Mutants of a minibinder against a Hyphomicrobiales guanylate cyclase domain-containing protein

The target was a guanylate cyclase domain-containing protein from Hyphomicrobiales, or possibly one domain of it.

Target sequence: MDARSPTVLSYPELVAIFADIFQYTDTLTAETSPDDVATWDSLQHIALIRTLEMTYSIRLSMDEMMEIRSVGDIENVLRRHGV

Starting binder sequence: SLREMIEEALVLIAIAYMHAIMQTSKNLKKAAAEPEKTEEVKEKIKALKEKLRETIKQLKEVRKIVEKRPALKDLLKMIDSYIAQGEKALKENN

Co-folded model of the target and the binder:
């Protein structure tokens, strides 16, 4: 039984990104999702996408934009882009 | 180019609506699965259905624009998939 996961370790910039875009300053874990982040609506999803592209100098495909449903999904997508 | 900028904007607009359909459908399923249907839960289900119907309607309007552009064929396919997902969620949680 594990009530909490540790902070995201692979991409520390995500902490600042979530604080900036979502005003979310609680513990960020791979399971963090719109269920945990009330401000993560569809418009802020677009803002997240553009900020990820800018921060990591990548371009996300349409499939990747829709794949992102949690911080863990973000990490998987970033890893596939080699960043 | 102006054409590429317009097409990128259409992609992002469609992504926003498809994301809204996905998230609202998920929330509707969760609310409908509540074991006790309090008045608060019933009102939440009604509100989620109304939101989902409106979001599908808006994505269908975007579809009318997207379908006119051959370069957006893959986006059109995606739009149809998410419309179908939203309509299924409405049917299954009536």
């Amino acid at each position: 039984m594990d009530a909490r996961s540790p902070t995201v370790l692979s991409y520390p910039e995500l902490v600042a990104i979530f604080a900036d875009i979502f005003q979310y300053t609680d513990t960020l874990t791979a399971e963090t999702s719109p269920d945990d982040v009330a401000t993560w609506d569809s418009l802020q999803h677009i803002a997240l996408i553009r900020t990820l592209e800018m921060t990591y100098s990548i371009r996300l495909s349409m499939d990747e934009m829709m794949e992102i449903r949690s911080v863990g999904d973000i990490e998987n997508v970033l890893r596939r882009h080699g960043v | 180019s102006l054409r590429e900028m317009i097409e990128e904007a259409l992609v992002l607009i469609a992504i926003a609506y498809m994301h809204a359909i996905m998230q609202t459908s998920k929330n509707l399923k969760k609310a409908a699965a509540e074991p006790e249907k309090t008045e608060e839960v019933k009102e939440k289900i009604k509100a989620l259905k109304e939101k989902l119907r409106e979001t599908i309607k808006q994505l269908k309007e975007v579809r009318k624009i997207v379908e006119k552009r051959p370069a957006l064929k893959d986006l059109l396919k995606m739009i149809d998939s998410y419309i179908a997902q939203g309509e299924k969620a409405l049917k299954e949680n009536n």

All structures and outcomes were computed rather than measured, with each effect read from a comparison of predicted interfaces.

The first mutant had methionine in place of Leu75, which lay in the binder's third helix against target Met62. The predicted verdict was an impaired binder, and the starting design remained the incumbent. Methionine still touched Met62, so the contacts did not explain the loss.

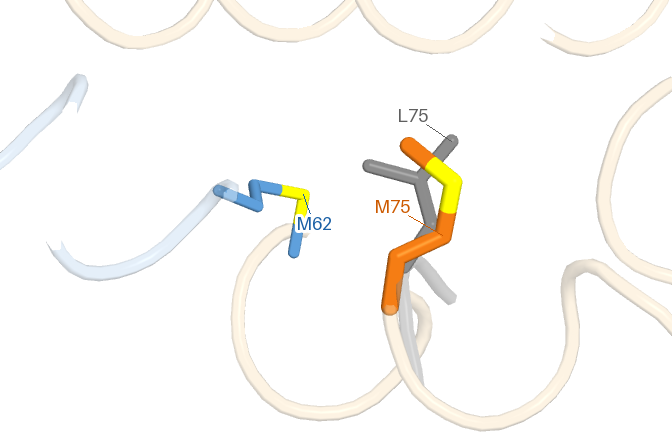
Methionine in place of Leu75 by target Met62, with the old side chain gray, the new one orange and the target blue. In every panel, a dashed line is a polar contact in that particular model; some don't hold up in repeat predictions, and the text doesn't count them.

Next came lysine in place of Met18, a first-helix residue resting on target Met66. Relative to the incumbent, it was predicted to bind far worse. The binder could no longer be placed reliably, probably because a charge was costly to bury against methionine.

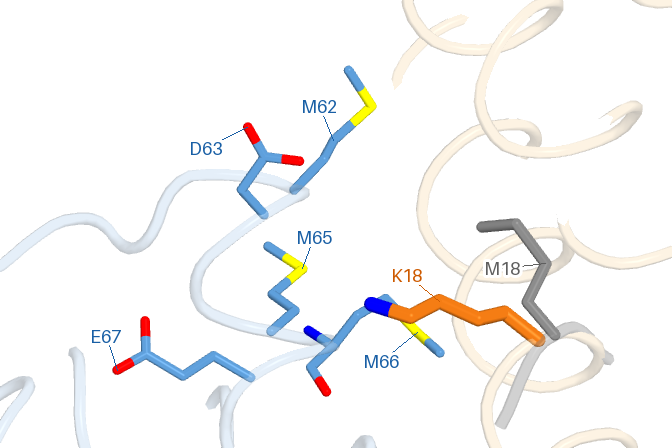
Lysine in place of Met18, laid onto the earlier pose, with target Met62, Met65 and Met66.

Phenylalanine in place of Leu12 was paired with glutamate in place of Leu75. Leu12, in the first helix, had touched target Arg50 and Met65, and Leu75 target Met62. Per the model, the pair probably impaired recognition. Both kept their partners and the ring added target Ile46, but binder Glu8 lost its salt bridge to target Arg59. Either the added bulk or the charge beside a nonpolar residue could have been responsible.

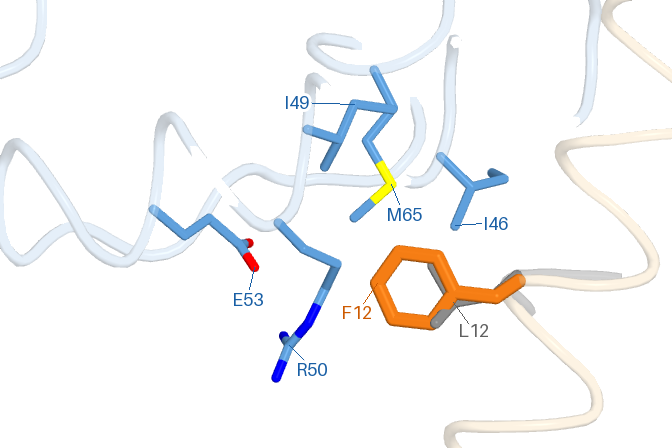
Phenylalanine in place of Leu12, with target Ile46, Arg50 and Met65.

The next mutant had aspartate in place of Glu8 and asparagine in place of His19, both in the first helix. Glu8 had paired with target Arg59, while His19 had hydrogen-bonded to target Ser42 and leaned on His45. Predicted binding stayed level, and neither mutation was kept. The shorter acid preserved the salt bridge, and asparagine held His45 but gave up Ser42, suggesting that this hydrogen bond was dispensable.

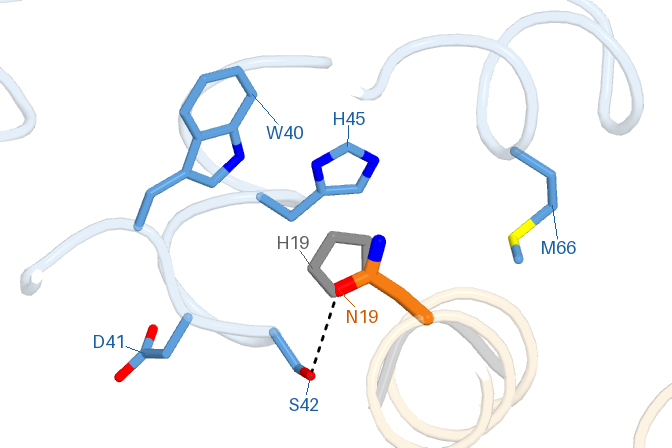
Asparagine in place of His19, with target Ser42 and His45.

Farther along that helix came valine in place of Gln23 and arginine in place of Lys30, where the old residues had met target Pro34 and Asp35, respectively. The computed verdict was an equivalent binder, so the incumbent stood. Valine found no lasting partner, while arginine kept the salt bridge. Either positive side chain seemed to serve.

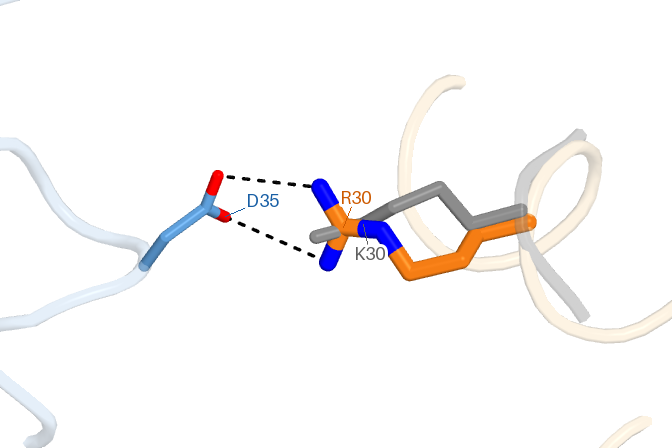
Arginine in place of Lys30, with target Asp35.

Arginine in place of Ala16 enlarged a first-helix residue that had touched target Ile46 and made a backbone hydrogen bond to target Ser42. Relative to the incumbent, it was expected to bind about the same, and it was not adopted. Arginine lost the bond but lay along target Ser42, Leu43 and Ile46, where its long aliphatic stem may have compensated.

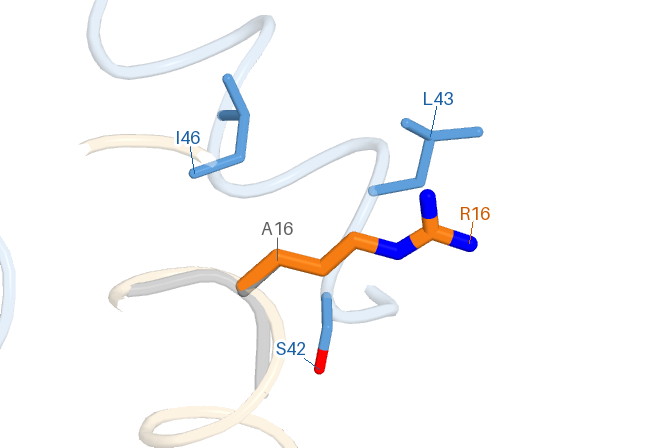
Arginine in place of Ala16, with target Ser42, Leu43 and Ile46.

Tyrosine in place of Ile15 came with leucine in place of Ala20, again in the first helix. Ile15 had nestled among target Ile46, Met62, Met65 and Met66, and the Ala20 backbone had bonded to target Ser42. Per the model, recognition was probably greatly impaired. No dependable arrangement of the complex emerged. Crowding was a plausible cause, though neither mutation was tested alone.

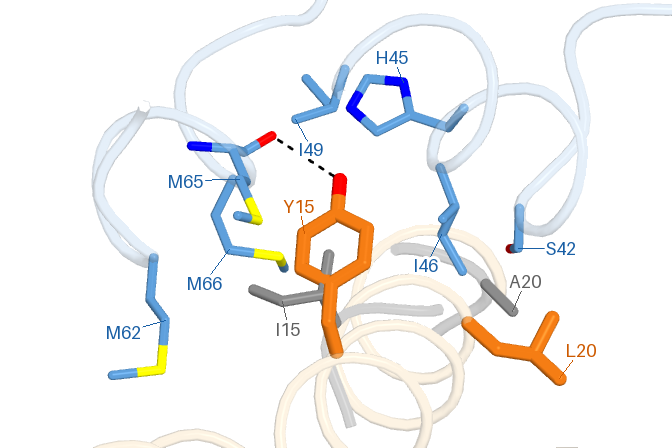
Tyrosine in place of Ile15 and leucine in place of Ala20, with target Ser42, Ile46, Met62, Met65 and Met66.

Arginine in place of Met22 was combined with glycine in place of Ala71. Met22, in the first helix, had rested on target Arg69, while Ala71 sat in a loop without a regular target partner. Predicted binding rose, and this mutant became the incumbent. Despite the like charge of Arg69, the new arginine hydrogen-bonded to the backbone of target Met66 and Ile68. Binder His19 also moved its hydrogen bond from target Ser42 to the backbone of Trp40. These bonds may have helped, but so may the loop glycine.

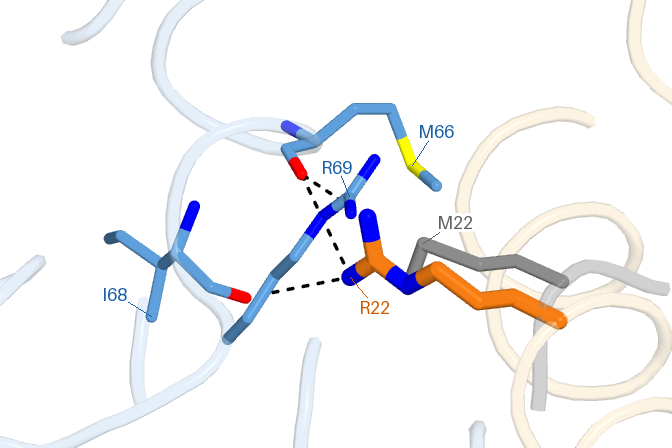
Arginine in place of Met22, with target Met66, Ile68 and Arg69.

Then came threonine in place of His19 and methionine in place of Tyr82. His19 had engaged target Trp40, Asp41, Ser42 and His45, and Tyr82, in the third helix, had covered target Met66. The modelled verdict was an impaired binder. Threonine reached only His45 and Met66, and the new methionine merely grazed Met66. Removing the two rings probably left the surface less well covered.

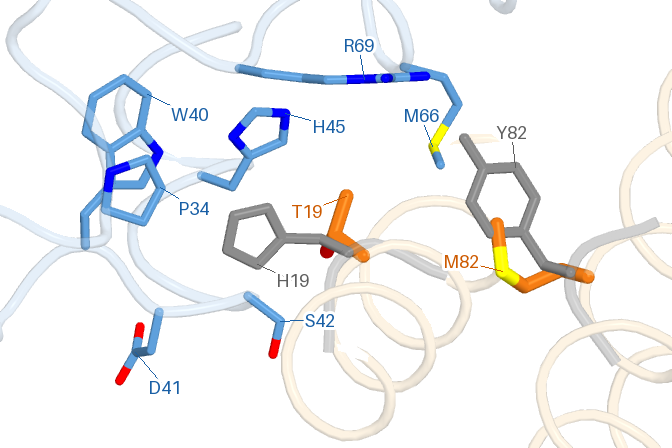
Threonine in place of His19 and methionine in place of Tyr82, with target Trp40, His45 and Met66.

Phenylalanine in place of Tyr17 and glycine in place of Gln58 altered first- and second-helix positions that had no persistent contact with the target. Relative to the incumbent, the mutant was predicted to bind better, and both mutations were carried forward. Neither new residue engaged the target, so the contacts offered no explanation.

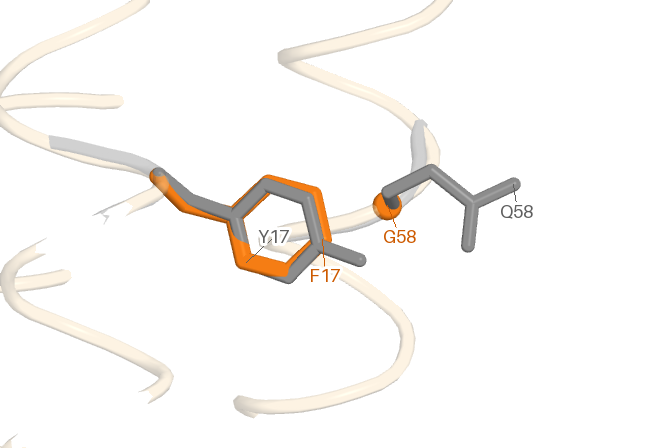
Phenylalanine in place of Tyr17 and glycine in place of Gln58, with no target residue near enough to draw.

Isoleucine in place of Val11 accompanied aspartate in place of Arg22. Val11 had touched target Met62, and Arg22 had bonded to the target backbone beside Arg69. Per the model, the pair probably impaired recognition. Isoleucine kept Met62, while aspartate formed a salt bridge with Arg69 but lost the backbone bonds and the contact with target Met66. Reach may have mattered more than opposite charge, although the isoleucine could have shared the blame.

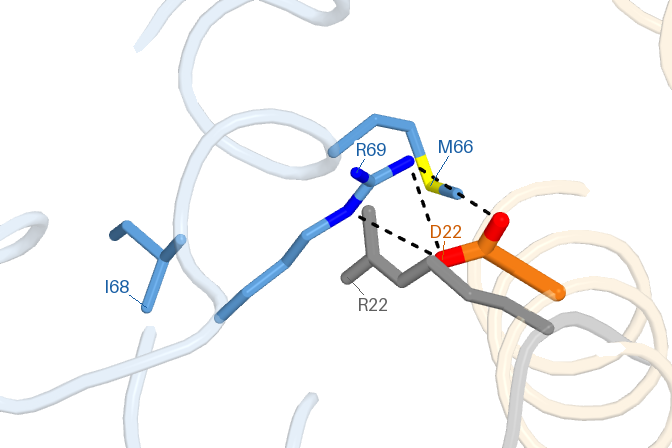
Aspartate in place of Arg22, with target Met66, Ile68 and Arg69.

Another mutant had arginine in place of Leu12 and valine in place of Arg22. Leu12 had lain against target Ile46 and Met65, and Arg22 against target Met66 and Arg69. Computed binding dropped. Arg12 paired with target Glu53 but left Met65 and sat near the target's positive Arg50 and Arg59, while valine scarcely reached its neighbors. Repulsion and lost packing may both have contributed.

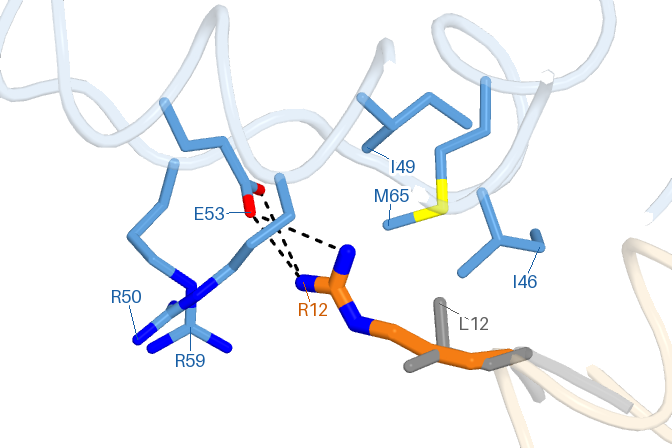
Arginine in place of Leu12, with target Arg50, Glu53, Arg59 and Met65.

Tryptophan in place of His19 was tried alone. The histidine had bonded to the backbone of target Trp40 and touched Asp41, Ser42 and His45. The predicted verdict was an improved binder, which became the incumbent. Tryptophan spread across those same target residues, added Pro34 and Met66, and hydrogen-bonded to His45. Its larger ring probably filled the space between the target's loop and helices more completely.

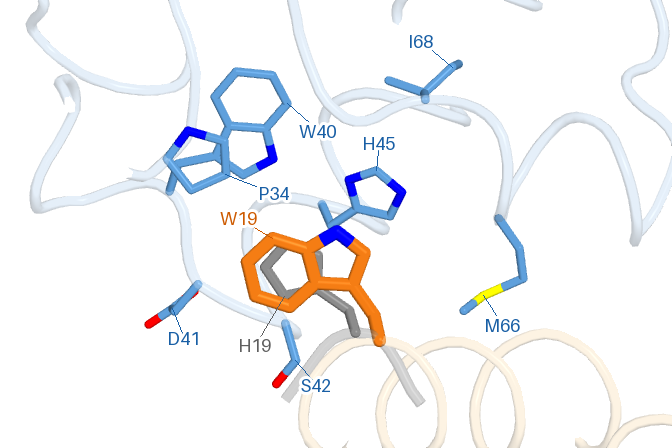
Tryptophan in place of His19, with target Pro34, Trp40, His45 and Met66.

Methionine in place of Arg22 came with valine in place of Ala32. Arg22 had bonded to the backbone of target Met66 and touched Arg69, whereas Ala32 lay outside the interface. Relative to the incumbent, predicted binding was about the same, and neither mutation was kept. Methionine touched only Arg69, and valine stayed clear of the target. Relief of charge repulsion may have offset the lost bond.

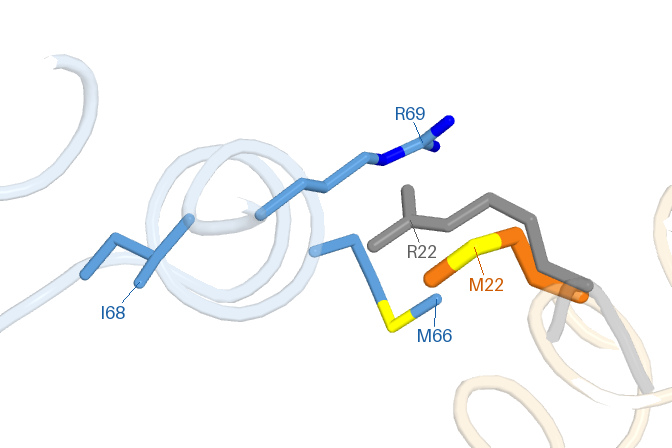
Methionine in place of Arg22, with target Met66, Ile68 and Arg69.

Glycine in place of Trp19 changed the residue lying against target Pro34, Trp40, His45 and their neighbors. Per the model, recognition was probably severely impaired. Glycine only brushed target Met66, and binder Lys30 lost its salt bridge to target Asp35. An unfilled site was the likely cause, perhaps compounded by glycine's tendency to loosen helices.

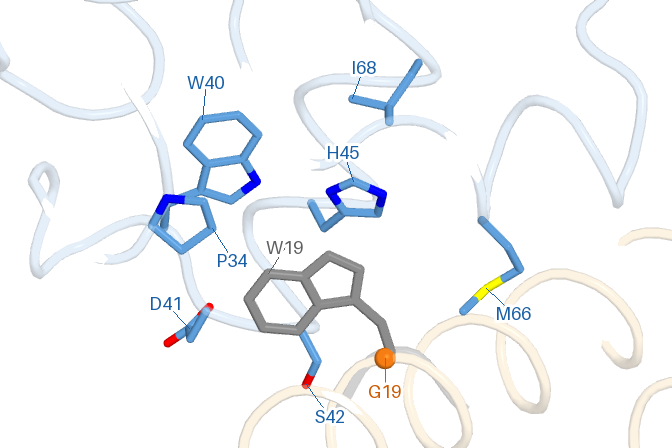
Glycine in place of Trp19, with target Pro34, Trp40, His45 and Met66.

Arginine in place of Lys26 and histidine in place of Lys30 replaced the lysines that had formed salt bridges with target Asp35. Modelled binding stayed level, and the incumbent was retained. Arginine maintained its bridge while histidine made no lasting contact, suggesting that a single positive partner sufficed.

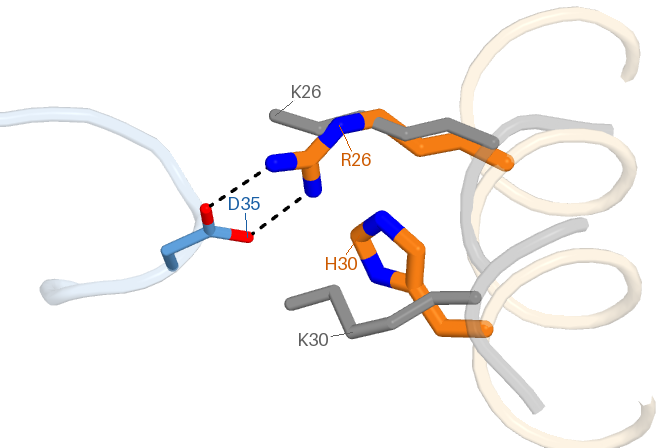
Arginine in place of Lys26 and histidine in place of Lys30, with target Asp35.

Leucine in place of Ile15 reshaped the side chain among target Ile46, Met62, Met65 and Met66. The computed verdict was an impaired binder. Leucine lost Met62 and kept the rest. Since the two residues were equal in size, the position of the branch probably determined the fit.

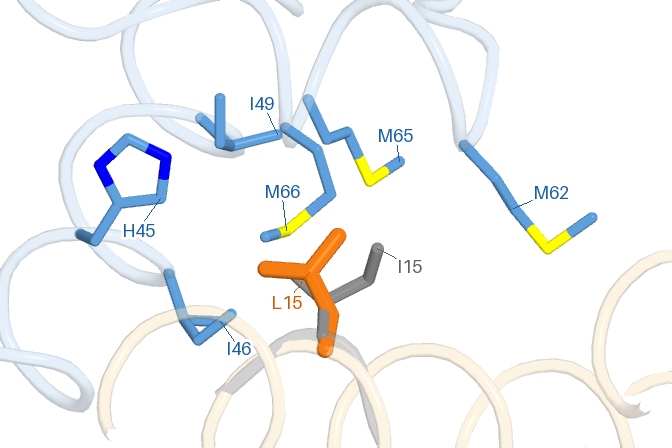
Leucine in place of Ile15, with target Ile46, Met62, Met65 and Met66.

Methionine in place of Arg22 recurred with glutamate in place of Lys91. Arg22 had engaged target Met66 and Arg69, and Lys91, in the third helix, had no target partner. Relative to the incumbent, the mutant was expected to bind about equally, and it was set aside. Methionine again touched only Arg69, and glutamate stayed off the interface. Binder Trp19 traded target Asp41 and its bond to His45 for contact with Ile68 and Arg69, possibly an even exchange.

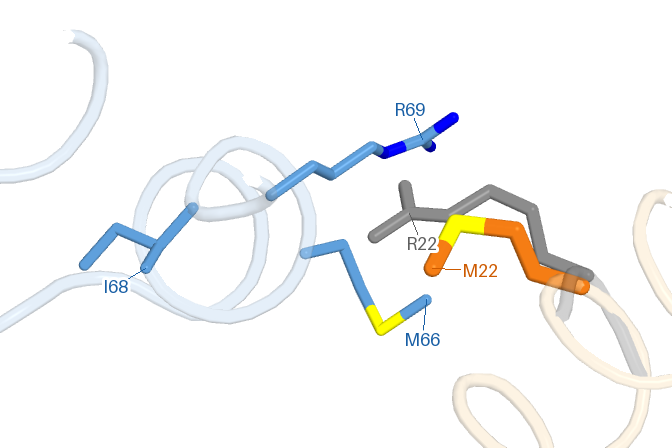
Methionine in place of Arg22, beside target Met66, Ile68 and Arg69.

Methionine in place of Arg22, the neighbor of target Met66 and Arg69, was then tried alone. Per the model, it probably left recognition intact, and the incumbent stood. Methionine kept Arg69 and lost the backbone bond. With binder Trp19 present, arginine thus seemed to offer no clear advantage, and its share in the earlier gain alongside Gly71 remained unsettled.

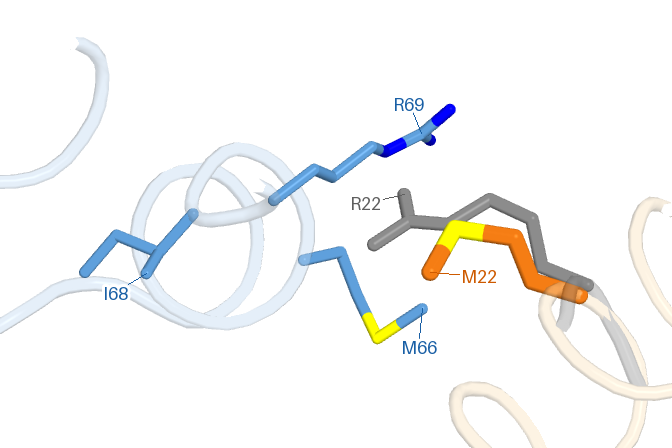
Methionine in place of Arg22, near target Met66, Ile68 and Arg69.

The best design overall carried Phe17, Trp19, Arg22, Gly58 and Gly71. It was predicted to bind far better than the start, with a confidently modelled interface.

Final binder sequence: SLREMIEEALVLIAIAFMWAIRQTSKNLKKAAAEPEKTEEVKEKIKALKEKLRETIKGLKEVRKIVEKRPGLKDLLKMIDSYIAQGEKALKENN

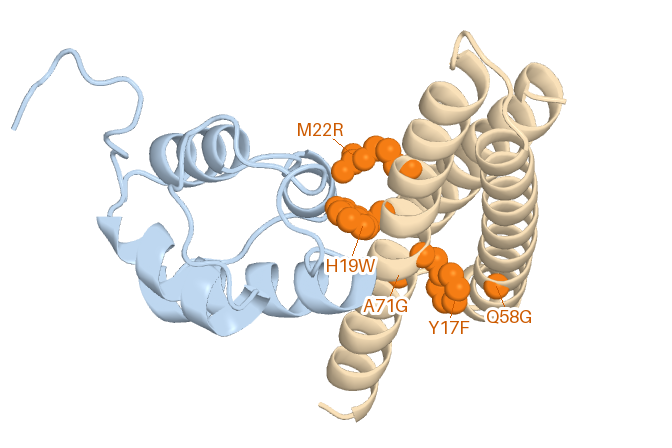
The final complex, with the target pale blue, the binder pale orange and side chains that differ from the start as orange spheres.

The predictions favored nonpolar side chains over target Ile46, Met62, Met65 and Met66, supplied by binder Val11, Leu12, Ile15 and Met18 in the first helix and Leu75, Met78 and Tyr82 in the third. Shape appeared to count, since isoleucine outdid leucine at position 15 and leucine outdid methionine at 75. The clearest isolated gain was tryptophan at 19, set against target Trp40 and His45. Position 22 accepted a long side chain, either arginine or methionine. At the edges, the favored designs kept an acid at 8 facing target Arg59 and a positive residue at 26 facing target Asp35, while positions 16, 23 and 30 tolerated change.

The predictions argued most directly against lysine at 18 and glycine at 19. On the weaker evidence of paired mutations, they also disfavored phenylalanine or arginine at 12, added bulk at 15 and 20, short side chains at 22 and glutamate at 75. A new salt bridge did not rescue either mutant that gave up packing on the target's methionines while gaining one.